User: What is the target, and what is its site like?

Advisor: It is a DUF4365 domain-containing protein from Streptococcus, possibly a single domain of it. The site spans helices, strands and loops, mixing hydrophobic and polar side chains. All structures and binding effects here are computed predictions, not laboratory measurements.

User: The target sequence is: MANNQKTETLGVSHLSTFIDKHELLQSYFDKNDKTPAWDGEIHVLKSSSEKKSEILGKVPVQIKATRQKNDILKSFLLDISDLELYKSNGGVVLFVVWLNEDNGLRDIYYKSLPPLSIKNLLKKSKLKNKSTNKKKLSIQIFKLDEKKMYPML

The starting nanobody, numbered sequentially rather than by an antibody scheme, is: EVQLVESGGGLVQPGGSLRLSCAASGFNFIINSMAWYRQAPGKGRELVAGILFGGSTYYADSVKGRFTISRDNAKNTLYLQMNSLRPEDTAVYYCAAGILFFSFRAEEFDYWGQGTLVTVSS

Structure prediction before any mutation:
């Protein structure tokens, strides 16, 4: 039986490894933090050199993981309650880690979700559905292109 | 409130030069990747140039060698230096920004300016 908790833990580990390859990024994904808002932060550094103390910004991150069902992953379902929480806490960048059956990394997808973007998504969803029974919203996601992230490698 | 305000557009002769500016406010400029897009009448919006939060740049083939994107993090301003301008560069130019963008697809940008018109004609 597949374990959703194990899938999420593997997703965090794969993303952390991928992000930490970038010389200007550091991942801080606290697996012991039970805060419901997001799964951690990416710290953006001023330089890649030995100047260790300058952080230009911290990016709140939500990490989801999924196992393949299709050849292409274009969207991801999120609970509307989660989107409201992300909005109220200043937004997040969503990462969706796509795992193979052998628990290896297949691909990483992302979507920036600042509060204005979430507000617009929720407004558009409400206009399409007269019924308020819908609890999930499909969010367009984008494949993380390793060559564009690491252009000199 | 987030604002991106483009300026520096105008009428210029072929072969001329123009410098566009985009003044940004209301967000953490330094951790955003930024780009210039353009849209000619009746055409789709196309990427012209982009600059990642770390400084890496991208140029469309049609402008490579003629245009230079740069940013001034102290002034929260993005620039596009346009040299050797051609009539086909005529368009409305838009500034765009997105947090930690790892590509320059238009759908991935969170914030857009209102645009500035560049006309290249005799």

In its CDR2, Phe53 rests against target Leu24, Leu25 and Val44. Which binds more strongly, F53E or the start?

Advisor: The start, by a wide predicted margin. The variant cannot be placed reliably, probably because a charged glutamate suits this greasy patch poorly.

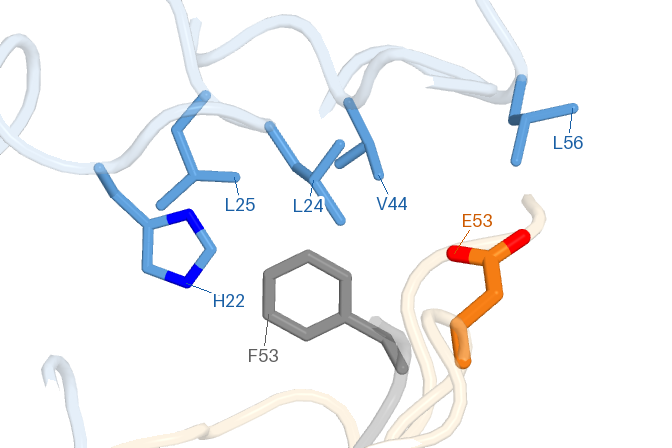
F53E laid onto the earlier pose near target Leu24, Leu25 and Val44, with the old side chain gray, the new orange and target residues blue. Only one of the repeated predictions is pictured each time, with dashes for its possible hydrogen bonds; the description keeps to bonds found in a majority of the models.

User: Binder Ile30 in CDR1 contacts target Leu56, while Gly54 in CDR2 grazes target Leu24. Is I30F+G54T tighter, looser or the same?

Advisor: About the same, as modelled. Thr54 meets target His22, but Phe30 finds no steady partner and several other contacts fade, so gains may offset losses. The start remains the incumbent, the best design so far.

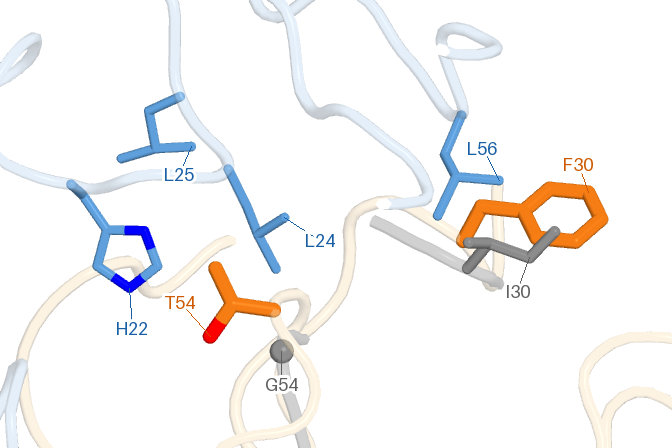
I30F+G54T near target His22, Leu24 and Leu56.

User: In CDR3, Leu100 has no steady contact, and Ser103 hydrogen-bonds to target Tyr110. Is L100I+S103P stronger or weaker?

Advisor: Weaker, in the prediction, with no dependable pose. Proline removes the hydroxyl and restricts the backbone, though either mutation could be responsible.

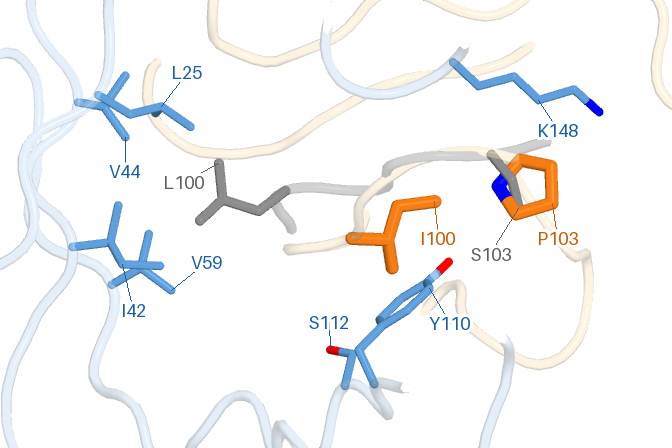
L100I+S103P near target Ile42, Tyr110 and Lys148.

User: Ile99 in CDR3 leans on target Val59. Would I99N be a stronger or weaker candidate?

Advisor: Far weaker, it is predicted. Its placement is uncertain; a polar amide is presumably a poor partner for valine.

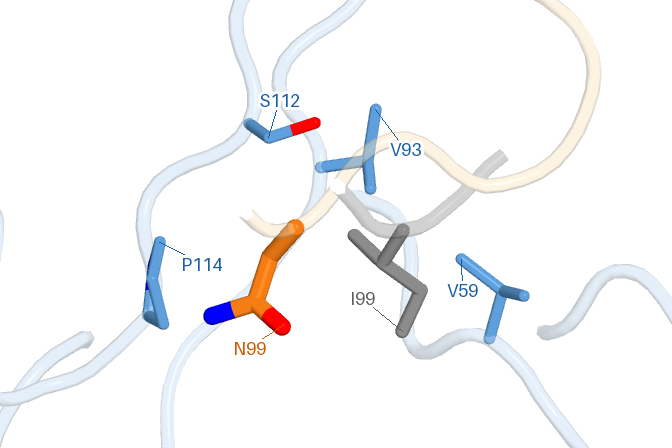
I99N near target Val59 and Val93.

User: Ser56 in CDR2 has no consistent target contact. Is S56M deleterious?

Advisor: Yes, predicted binding falls, and no reliable pose emerges. The contacts do not explain why.

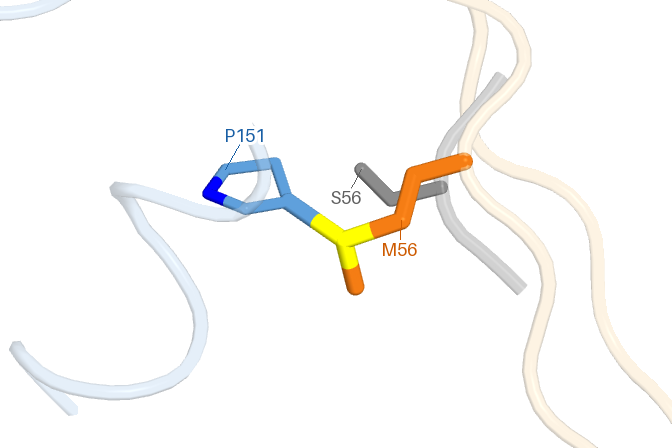
S56M near target Pro151.

User: Phe102 in CDR3 nestles among target Phe95, Tyr110, Leu144 and Met149. How does F102W rank against the incumbent?

Advisor: The variant is predicted to be stronger and becomes the incumbent. Trp102 keeps the same partners, and its larger ring may fill this hydrophobic pocket better, although binder Ser103 loses its hydrogen bond to target Tyr110.

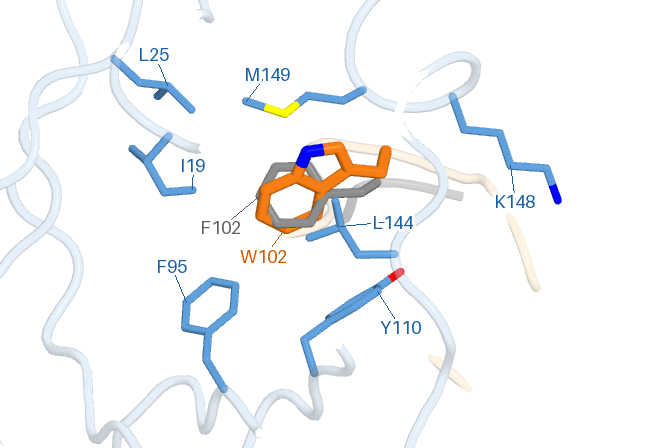
F102W among target Phe95, Tyr110, Leu144 and Met149.

User: Leu52 in CDR2 brushes target Pro151, and binder Ser103 now only skims target Tyr110 and Lys148. What is the verdict on L52T+S103G?

Advisor: Computed binding is about the same, so neither mutation is kept. Thr52 has no steady contact and Gly103 grazes Lys148, suggesting that neither old side chain contributes much here.

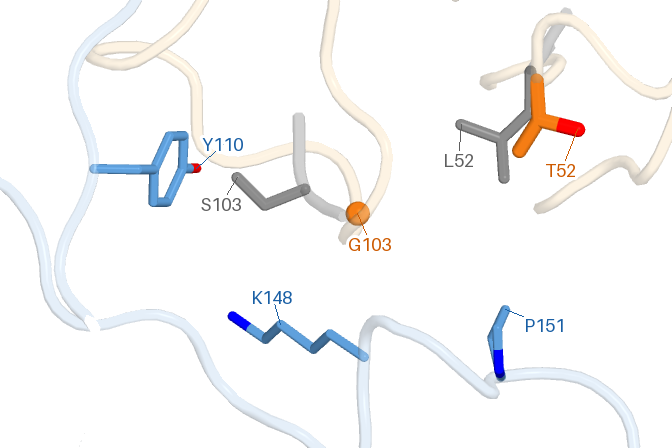
L52T+S103G near target Tyr110, Lys148 and Pro151.

User: Is L52T+W102S stronger or weaker? It replaces that same leucine and the tryptophan lying against target Phe95, Tyr110, Leu144 and Met149.

Advisor: Stronger, as modelled, and both mutations carry forward. Thr52 just reaches target Lys148, and Ser102 skims Tyr110 and Lys148. Meanwhile, binder Phe101 gains target Ile19 and Phe95, and binder Tyr58 meets Lys148. Removing the bulky ring plausibly lets neighbouring Phe101 take over the pocket, though neither mutation is tested alone.

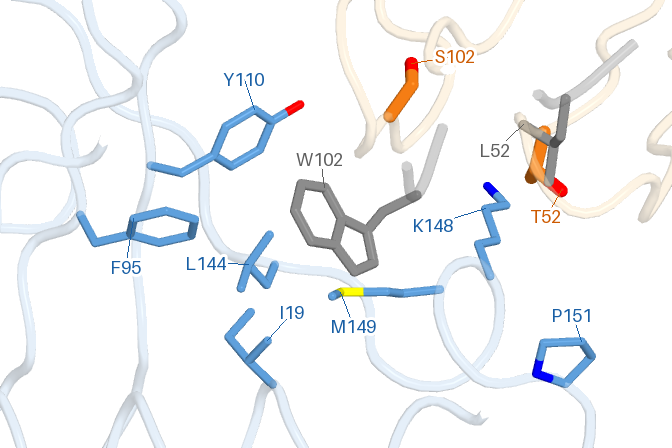
L52T+W102S near target Phe95, Tyr110, Lys148 and Pro151.

User: Binder Phe101 now contacts target Ile19, Leu25, Phe95, Tyr110, Leu144 and Met149, its backbone hydrogen-bonding to Tyr110. Asp110 in CDR3 hydrogen-bonds to target Ser112 and touches Pro114. Would F101I+D110S be a stronger or weaker candidate?

Advisor: Much weaker, the prediction suggests. The pose shifts, both new residues make only glancing contact, and other packing is lost. Isoleucine may underfill the pocket and serine may be too short for the hydrogen bond, but their effects cannot be separated.

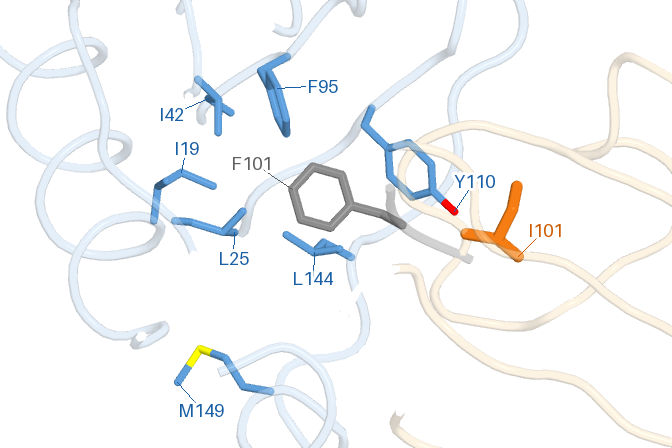
F101I among target Ile19, Phe95, Tyr110 and Met149.

User: Is I30W+G54K deleterious? Binder Ile30 still lies against target Leu56, with Gly54 just reaching target Leu24.

Advisor: Yes, severely so in the prediction, leaving no trustworthy pose. Since phenylalanine and threonine are tolerated here in the starting design, tryptophan's greater bulk or lysine's charge may be the trouble.

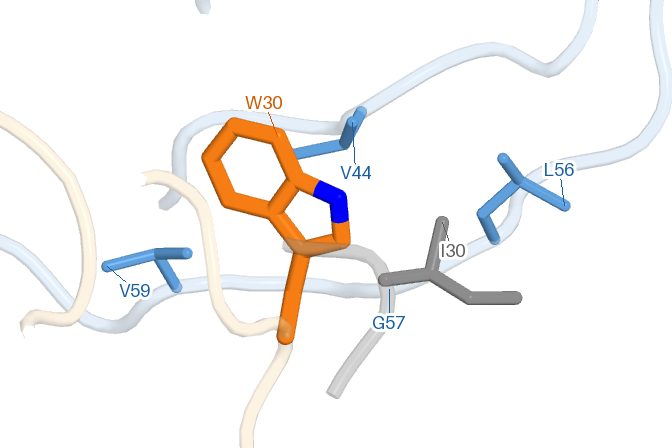
I30W laid onto the earlier pose near target Val44, Leu56 and Gly57.

User: Binder Ser103 lightly touches target Tyr110, Asp145 and Lys148, while Arg105 in CDR3 rests on target Phe142. Which binds more strongly, S103H+R105S or the incumbent?

Advisor: The incumbent, by a large computed margin. His103 presses against Tyr110 and hydrogen-bonds to it, but Ser105 has no steady partner. Binder Phe101 also loses its backbone bond to Tyr110, and binder Phe104 leaves Lys148. These losses probably outweigh the gain.

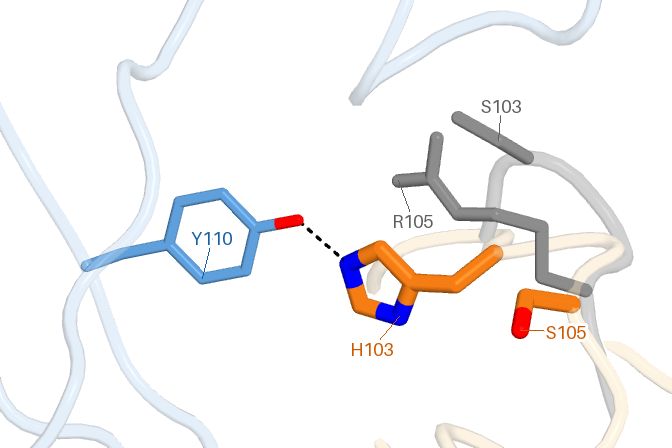
S103H+R105S near target Tyr110, with the old binder laid onto the new pose.

User: Binder Ser102 and Ser103 both skim target Tyr110 and Lys148, the latter also Asp145. Is S102N+S103D tighter, looser or the same?

Advisor: Tighter, as predicted, making it the incumbent. Asn102 hydrogen-bonds to the backbone of target Lys143 and contacts Leu144, while Asp103 forms a salt bridge with Lys148. Binder Phe53 gains target Leu24, although binder Tyr58, Ile99 and Leu100 lose packing. The new polar contacts may anchor CDR3 at the pocket's rim.

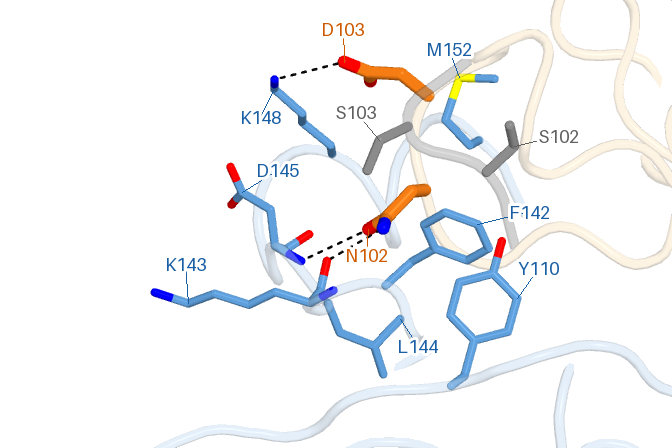
S102N+S103D near target Lys143, Leu144 and Lys148.

User: Binder Phe101 retains its backbone bond and its pocket, which now includes target Ile42 and Leu153. Is F101V stronger or weaker?

Advisor: Far weaker, as modelled. Val101 merely brushes target Tyr110, and the pose shifts, with binder Leu100 moving onto target Phe95. Valine seems too small to replace the ring.

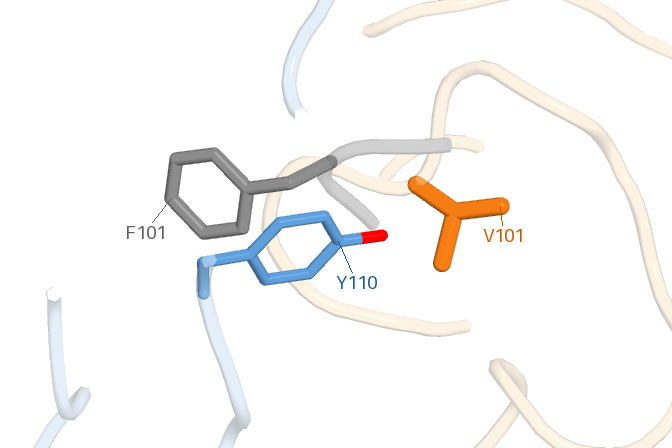
F101V near target Tyr110, with the old binder laid onto the new pose.

User: Binder Asp103 pairs with target Lys148, and Glu108 in CDR3 lies against target Tyr110 and Phe142, hydrogen-bonding to the tyrosine. Would D103P+E108D be a stronger or weaker candidate?

Advisor: It is expected to be much weaker. Pro103 touches Lys148 without a salt bridge, and Asp108 keeps the hydrogen bond but loses the packing. Proline's rigidity, aspartate's shorter reach or both could be responsible.

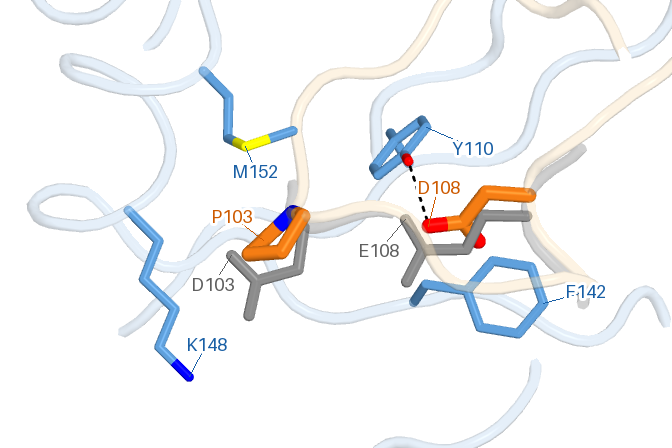
D103P+E108D near target Tyr110, Phe142 and Lys148.

User: Is D103G alone deleterious? It replaces the binder aspartate paired with target Lys148.

Advisor: No, it is predicted to be about neutral, and the incumbent stays. Gly103 only grazes target Lys148 and Met152. The salt bridge apparently adds little, perhaps because water competes for both charges, which hints that Asn102 matters more in the earlier gain.

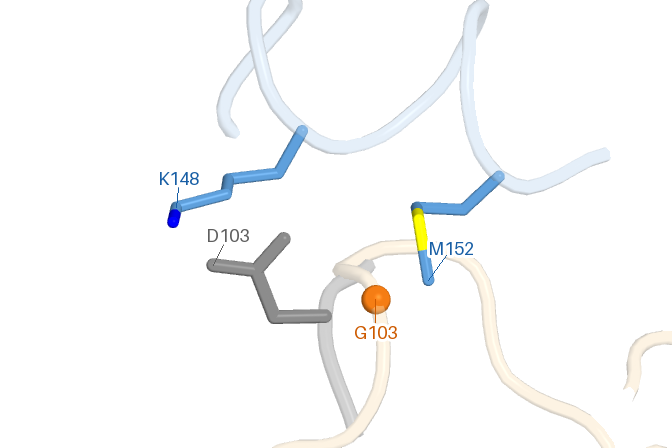
D103G near target Lys148 and Met152.

User: Which design is best overall?

Advisor: The one carrying L52T+F102N+S103D relative to the start, which it far surpasses in predicted binding, with a confidently modelled interface. Its sequence is: EVQLVESGGGLVQPGGSLRLSCAASGFNFIINSMAWYRQAPGKGRELVAGITFGGSTYYADSVKGRFTISRDNAKNTLYLQMNSLRPEDTAVYYCAAGILFNDFRAEEFDYWGQGTLVTVSS

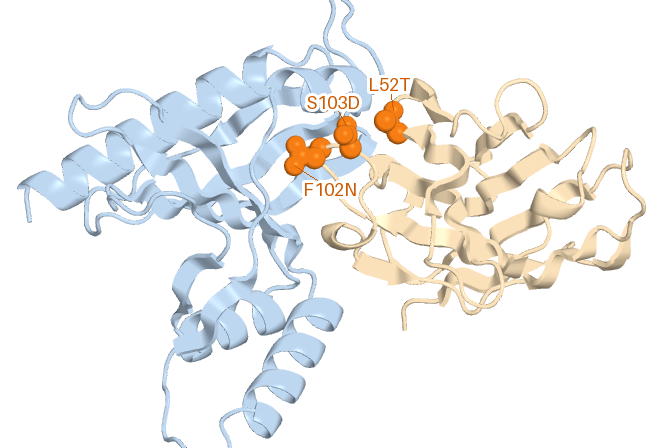
The final complex, with the target pale blue, the binder pale orange and side chains differing from the start as orange spheres.

User: What does this target want from a binder?

Advisor: The predictions favor an aromatic CDR3 side chain in the pocket around target Phe95, Tyr110, Leu144 and Met149, best supplied here by Phe101 with a polar Asn102 beside it. They also favor hydrophobic binder residues along target Leu24, Val44 and Leu56, notably Phe53, accompanied by Ile30 and Ile31. Binder Arg105, Glu108 and Asp110 look worth keeping, though each is changed only in a pair, and position 103 accepts aspartate or glycine.

They disfavor smaller aliphatic residues at binder position 101, glutamate at 53, asparagine at 99 and methionine at 56. Less certainly, because the evidence comes from paired mutations, they also argue against proline or histidine at 103, tryptophan at 30 and lysine at 54.